# Designing a minibinder against a fibronectin type-III domain-containing protein

The starting design is a 65-residue minibinder with three helices. Its target is a fibronectin type-III domain-containing protein from a bioreactor metagenome, possibly just one domain of that protein.

Target sequence: MANQLQEQYHRYPALIPAYTHLHDRLPKEVSGLKAEWTKEGYLLHWKAEQSDTNPELARYFVVYCFKAGEKADITNPANIVTITNKTFYLLPYEKGNDKYKYVVTAVDRFHNESKKGKSKKVKL

Starting design: SRRERERLVRESLAAVERLFAGKAAVDPQLREIMYMYRRKLRRYRGIGSERALRQALRKLREMAQ

Here is the predicted structure of the unmutated complex.
Amino acid sequence: MANQLQEQYHRYPALIPAYTHLHDRLPKEVSGLKAEWTKEGYLLHWKAEQSDTNPELARYFVVYCFKAGEKADITNPANIVTITNKTFYLLPYEKGNDKYKYVVTAVDRFHNESKKGKSKKVKL
Amino acid sequence: SRRERERLVRESLAAVERLFAGKAAVDPQLREIMYMYRRKLRRYRGIGSERALRQALRKLREMAQ
Repeated sequence: MANQLQEQYHRYPALIPAYTHLHDRLPKEVSGLKAEWTKEGYLLHWKAEQSDTNPELARYFVVYCFKAGEKADITNPANIVTITNKTFYLLPYEKGNDKYKYVVTAVDRFHNESKKGKSKKVKL
Repeated sequence: SRRERERLVRESLAAVERLFAGKAAVDPQLREIMYMYRRKLRRYRGIGSERALRQALRKLREMAQ
């Protein structure tokens, strides 16, 4: 048992232990990530529980775009296309010739970002 | 190089602070955008990505308008 988290807790003041179990506090991944045609255009949309006040729930979402063959590395800020409190994003459709994949993450009020989850491949 | 990347990240962080000065104080959504970009920039270890970071700042300016 390499219990590195326990060793870290022993090194910090008592006010930190209330947050140390929060490594599992990341907001849930968004669900139902789909791309569909609507009368407003080609819409990427997802589902998530949201709240401005509940620290366990999402406040905002980060939308990333990668080329289809690119590693979906959400640590790179250049791949962010928007940050929104809505559960949809209007895709920039052109001719349907170019392949992309989109990832959406949920962010809580403490700026903890969910895991990236499944990507959605689209042709734009 | 690592030194050039670190300088670019530092300059990008300063640009983010200037872009949102005043606006982040009165617009909670812009404040969240600012915080997320700051967090990403501080953790960014992309190789040879000056162009990528400049592009990210351009997109950030668009979101702040």

Helix 2 of the binder supplies most of the interface. Its Ile33, Met36 and Tyr37 cover a hydrophobic patch around target Ile83, while its Lys40 reaches target Tyr64 and Glu113. Helix 3 rests against target Pro77, Ala78 and Thr82.

All structures and outcomes here are computed rather than measured, with changes in binding reflecting how a predictive model rates each variant's interface. Each trial makes one mutation in the template, the best design so far, and is compared with it.

1. Binder methionine 63 to threonine. The methionine, on helix 3, lies against target Thr82. Predicted binding is weaker, and the template stays. The variant cannot be placed reliably on the target; perhaps the short, branched threonine lacks the reach of methionine.

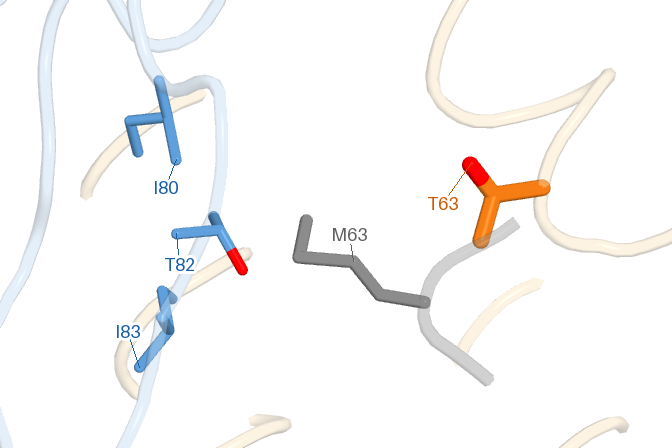
Methionine 63 to threonine, with the old side chain gray, the new one orange and target Ile80, Thr82 and Ile83 blue. Here and below, any dashes link polar atoms that lie close in one sampled model; the text counts only contacts that most of the models share.

2. Binder glutamate 32 to lysine. The glutamate forms a salt bridge with target Arg59, touches Tyr60 and hydrogen-bonds to His111. The variant ranks lower and is dropped. No dependable structure emerges, but a positive charge next to target Arg59 would plausibly be repelled.

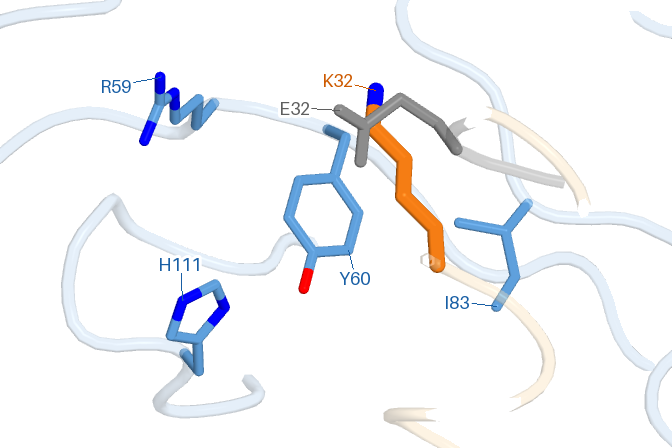
Glutamate 32 to lysine, with target Arg59, Tyr60 and His111.

3. Binder alanine 56 to lysine. The alanine sits against Pro77 and Ala78 in a short target helix. This design is predicted to bind worse, so alanine stays. Its placement is uncertain, and a long, charged side chain may not fit where a methyl group did.

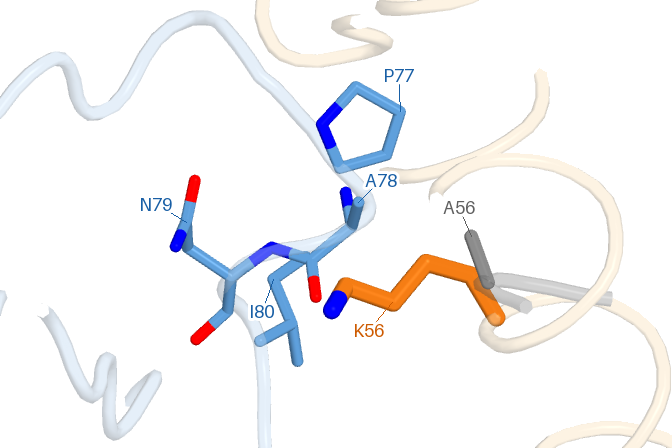
Alanine 56 to lysine, with target Pro77 and Ala78.

4. Binder tyrosine 37 to phenylalanine. The tyrosine covers target Pro77, Ile80 and Ile83. Predicted binding is about the same, and the template is unchanged. Phenylalanine still meets Pro77 and Ile80, suggesting that the hydroxyl adds little in this arrangement.

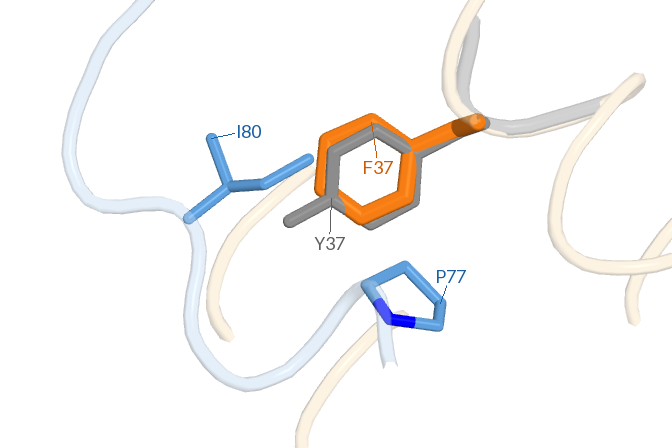
Tyrosine 37 to phenylalanine, with target Pro77 and Ile80.

5. Binder glutamate 32 to asparagine. The glutamate's target partners are again Arg59, Tyr60 and His111. The variant is expected to be a much stronger binder and becomes the template. Asparagine keeps only the Tyr60 contact, while binder Arg39 gains a hydrogen bond to target Asn112 and binder Met63 reaches target Ile83. The salt bridge appears dispensable, and a short, neutral residue may let helix 2 settle better than a long one of either charge.

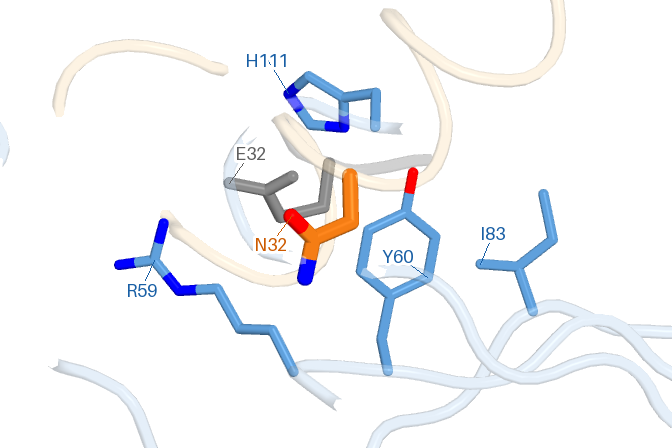
Glutamate 32 to asparagine, with target Arg59, Tyr60 and His111.

6. Binder methionine 63 to tyrosine. The methionine now touches target Thr82 and Ile83. The mutation is predicted to diminish binding and is not kept. Tyrosine hydrogen-bonds to the target backbone at Val81 and Ile83, but binder Arg39 loses target Asn112 and binder Ala56 loses target Ala78. Taken with the threonine result, this suggests that the strand prefers a flexible, nonpolar partner.

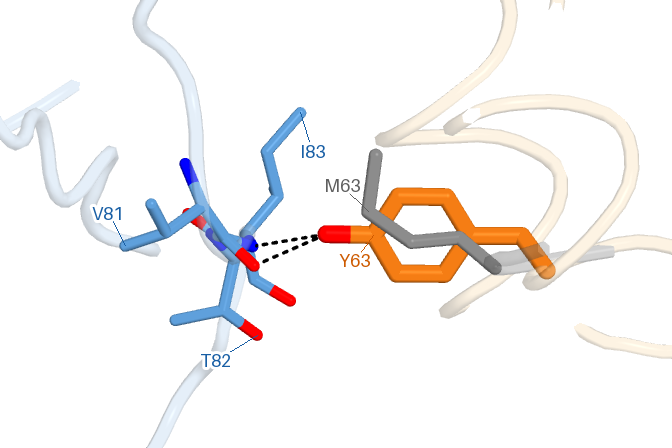
Methionine 63 to tyrosine, with target Val81, Thr82 and Ile83.

7. Binder glutamine 55 to glutamate. The glutamine, on helix 3, leans on target Ala78. The variant ranks about level with the template, which stays. Glutamate keeps that contact, and binder Lys59 gains a hydrogen bond to the Ala78 backbone as binder Arg39 loses its bond to target Asn112. These changes may roughly cancel.

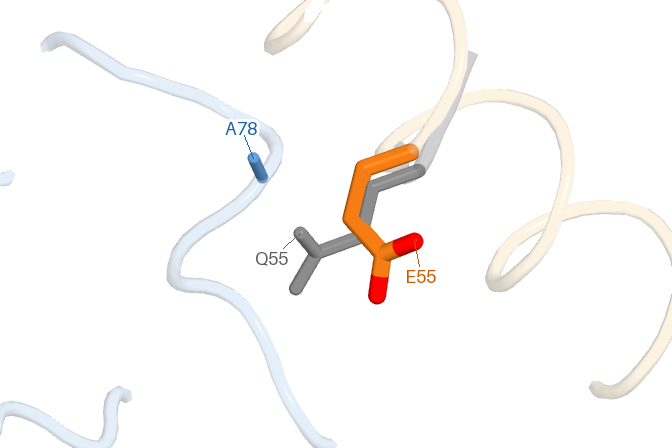
Glutamine 55 to glutamate, with target Ala78.

8. Binder leucine 41 to glutamine. The leucine, on helix 2, only grazes target Pro77. Predicted binding is far weaker, so leucine remains. No reliable complex is obtained, and so slight a contact hardly explains the drop. Leucine may instead help hold the binder's helices together.

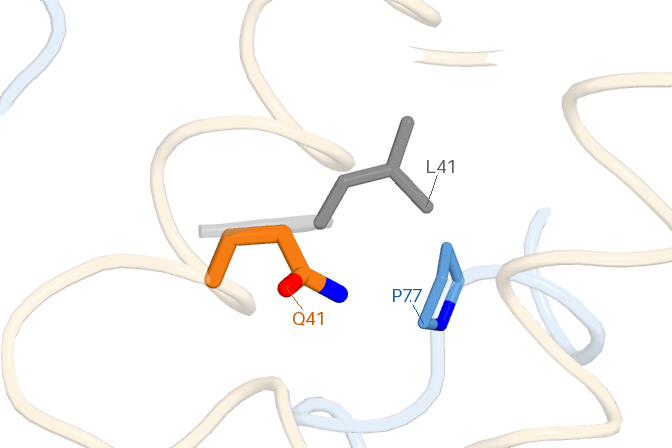
Leucine 41 to glutamine, with target Pro77.

9. Binder glycine 48 to leucine. The glycine lies in the loop between helices 2 and 3, with no lasting target contact. This variant ranks far higher and is the new template. Leucine lies against target Thr75 and Asn76, probably providing an extra foothold, and the binder shifts. Its Gln29 now hydrogen-bonds to target Thr82, and its Asn32 moves from target Tyr60 to Ile83. Binder Tyr37 trades contact with target Ile80 for a hydrogen bond to the Pro77 backbone, and binder Met36 leaves target Val62.

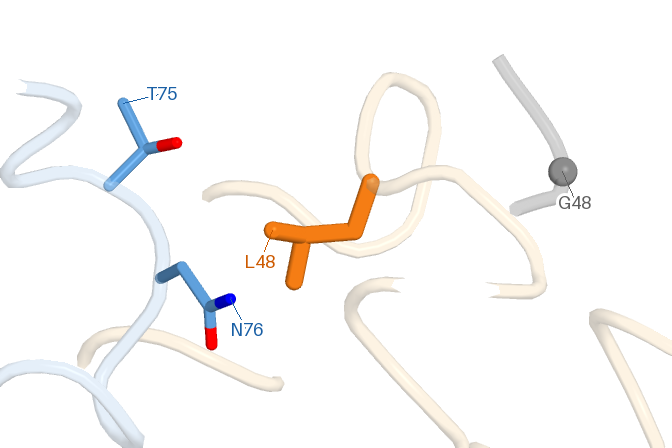
Glycine 48 to leucine, with target Thr75 and Asn76.

10. Binder tyrosine 37 to leucine. The tyrosine both covers target Pro77 and bonds to its backbone. The design is predicted to bind much worse and is set aside. Leucine only brushes target Pro77 and Ile80, and the binder moves, gaining some contacts but losing others, including the bond from its Gln29 to target Thr82. Since phenylalanine is tolerated in the earlier template, the lost ring may matter more than the hydroxyl.

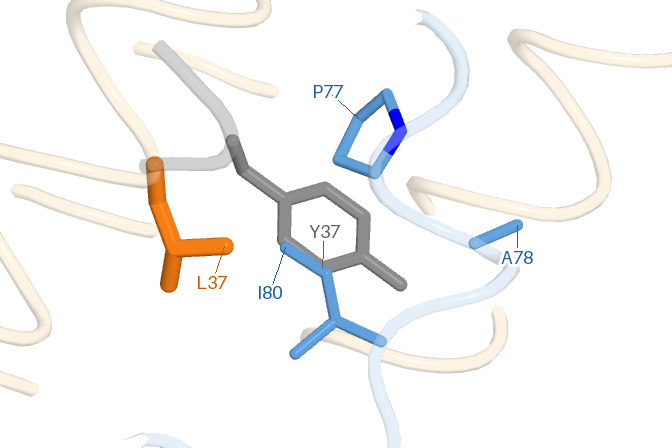
Tyrosine 37 to leucine, with target Pro77, Ala78 and Ile80.

11. Binder lysine 40 to glutamine. The lysine runs along target Tyr64 and Pro77, hydrogen-bonds to Tyr64 and the Ile74 backbone, and forms a salt bridge with Glu113. A far weaker binder is expected, and lysine stays. The variant has no convincing placement, possibly because the shorter, neutral glutamine cannot sustain this network.

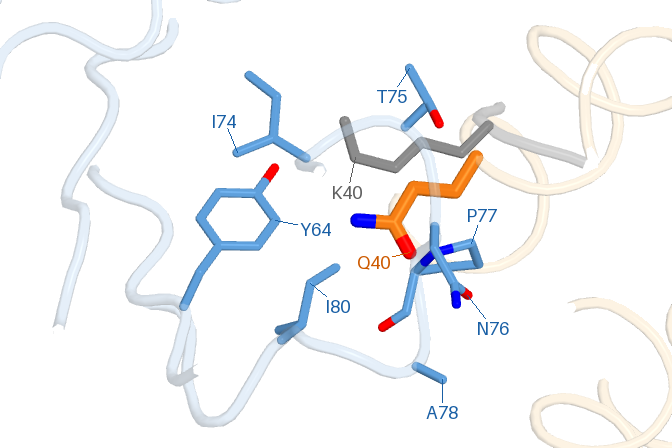
Lysine 40 to glutamine, with target Tyr64, Ile74 and Pro77.

12. Binder alanine 56 to leucine. The alanine now makes only light contact with target Asn76, Pro77 and Ala78. The mutation is predicted to diminish binding sharply and is discarded. Leucine presses on Pro77 and Ala78, but the binder shifts, and despite new contacts elsewhere its Gln29 and Tyr37 lose their hydrogen bonds. The added bulk probably levers it out of position.

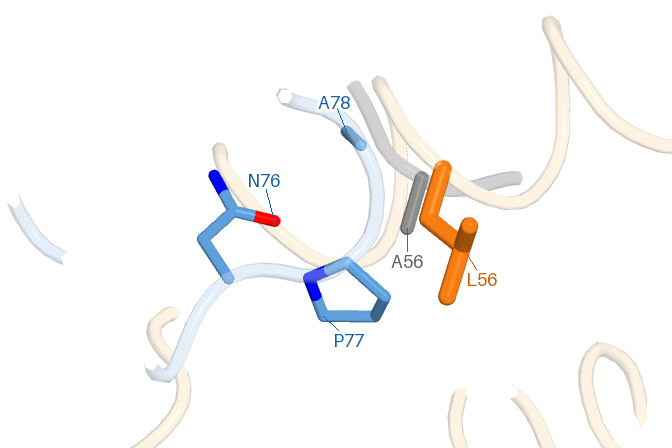
Alanine 56 to leucine, with target Asn76, Pro77 and Ala78.

13. Binder alanine 56 to glutamate. The same alanine faces target Asn76, Pro77 and Ala78. The variant ranks far lower, leaving the template unchanged. Its structure is too uncertain to interpret, but with positive, nonpolar and negative replacements all disfavored, size is the likely common problem.

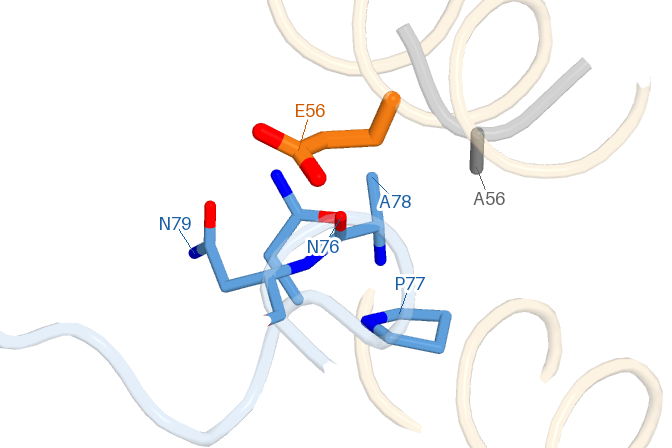
Alanine 56 to glutamate, with target Asn76, Pro77 and Ala78.

14. Binder alanine 52 to lysine. The alanine, early in helix 3, touches target Asn76. Predicted binding is weaker, so alanine is retained. Lysine keeps that contact and adds a salt bridge to target Asp73, so the contacts do not explain the loss. An exposed ion pair may not repay the cost of ordering a long side chain.

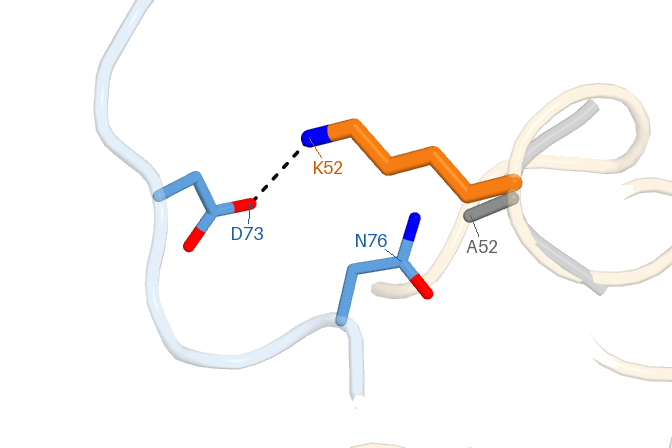
Alanine 52 to lysine, with target Asp73 and Asn76.

15. Binder lysine 40 to arginine. The lysine engages target Tyr64, Ile74, Pro77 and Glu113. This variant is predicted to bind far worse and is dropped. Arginine preserves the hydrogen bonds and salt bridge, though it lies against target Thr75 and Pro77 instead of Tyr64 and Pro77. That difference explains little, but the broader guanidinium group may fit the site poorly.

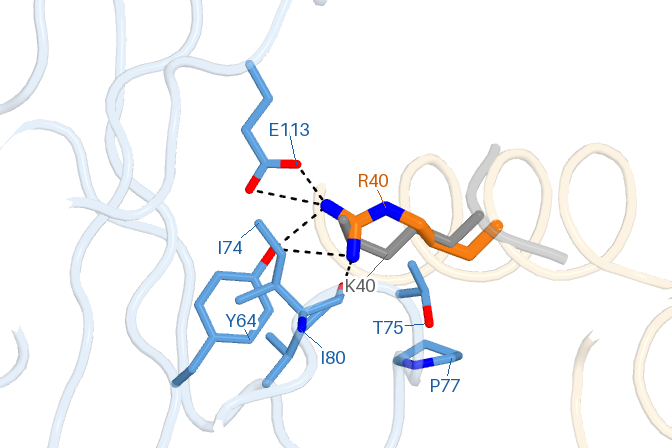
Lysine 40 to arginine, with target Tyr64, Ile74, Thr75 and Glu113.

16. Binder phenylalanine 20 to leucine. The phenylalanine, on helix 1, has no persistent contact with the target. The mutation is predicted to boost binding and joins the template. Leucine also stays clear of the target, yet the binder shifts: its Ile33 meets target Ile80 and its Arg39 hydrogen-bonds to target His111. The effect is presumably indirect, through repacking of the binder's helices.

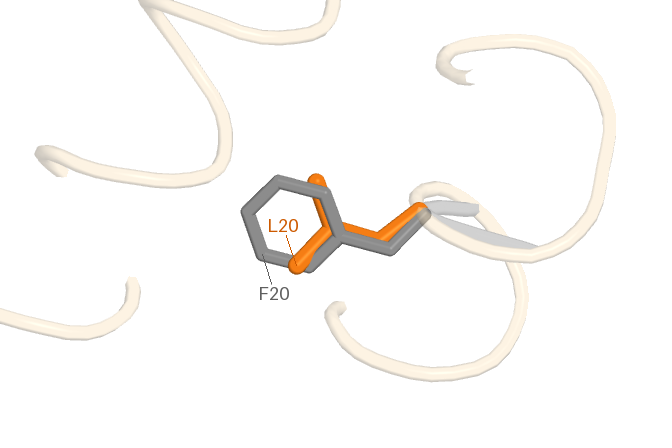
Phenylalanine 20 to leucine, with no target residue near enough to draw.

17. Binder lysine 40 to glutamine, now in the template carrying Leu20. The lysine still contacts target Tyr64, Ile74, Pro77 and Glu113. Predicted binding is again far weaker, and lysine stays. Once more the complex cannot be modelled with confidence, suggesting that the repositioned binder still depends on this network.

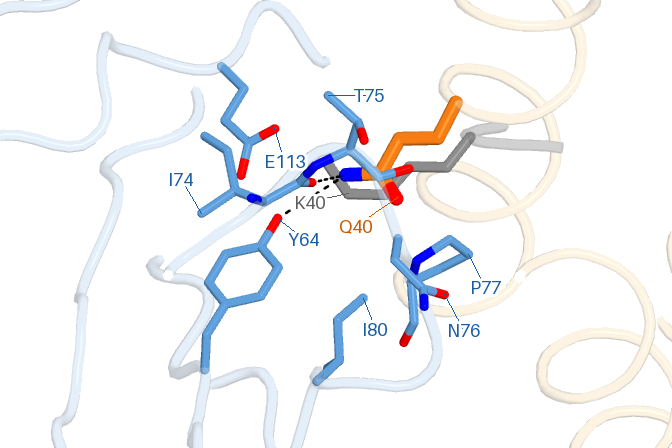
Lysine 40 to glutamine, with target Tyr64, Ile74, Pro77 and Glu113.

The best design overall carries glutamate 32 to asparagine, glycine 48 to leucine and phenylalanine 20 to leucine. Its interface is modelled with confidence, and it is predicted to bind far better than the starting design.

Final design: SRRERERLVRESLAAVERLLAGKAAVDPQLRNIMYMYRRKLRRYRGILSERALRQALRKLREMAQ

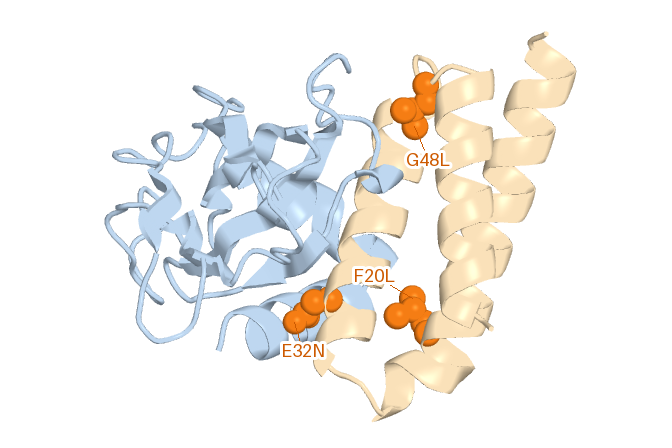
The final complex, with the target pale blue, the binder pale orange and the side chains that differ from the start as orange spheres.

The predictions favor a binder anchored by lysine at position 40, which joins target Tyr64, the Ile74 backbone and Glu113, and by an aromatic ring at 37 over target Pro77. Nonpolar side chains at binder positions 33 and 36 cover target Ile80 and Ile83, while binder Gln29 and Arg39 add hydrogen bonds, though none of these is tested by mutation. Also favored in the binder are a short, neutral asparagine at 32, leucine at 48 against target Thr75 and Asn76, and leucines at 20 and 41, which probably act through its fold.

The predictions argue against enlarging binder Ala56, placing lysine at 32 or 52, exchanging Met63 for threonine or tyrosine, and replacing Lys40, even with arginine. On this target, a close fit appears to count for more than an extra salt bridge or hydrogen bond.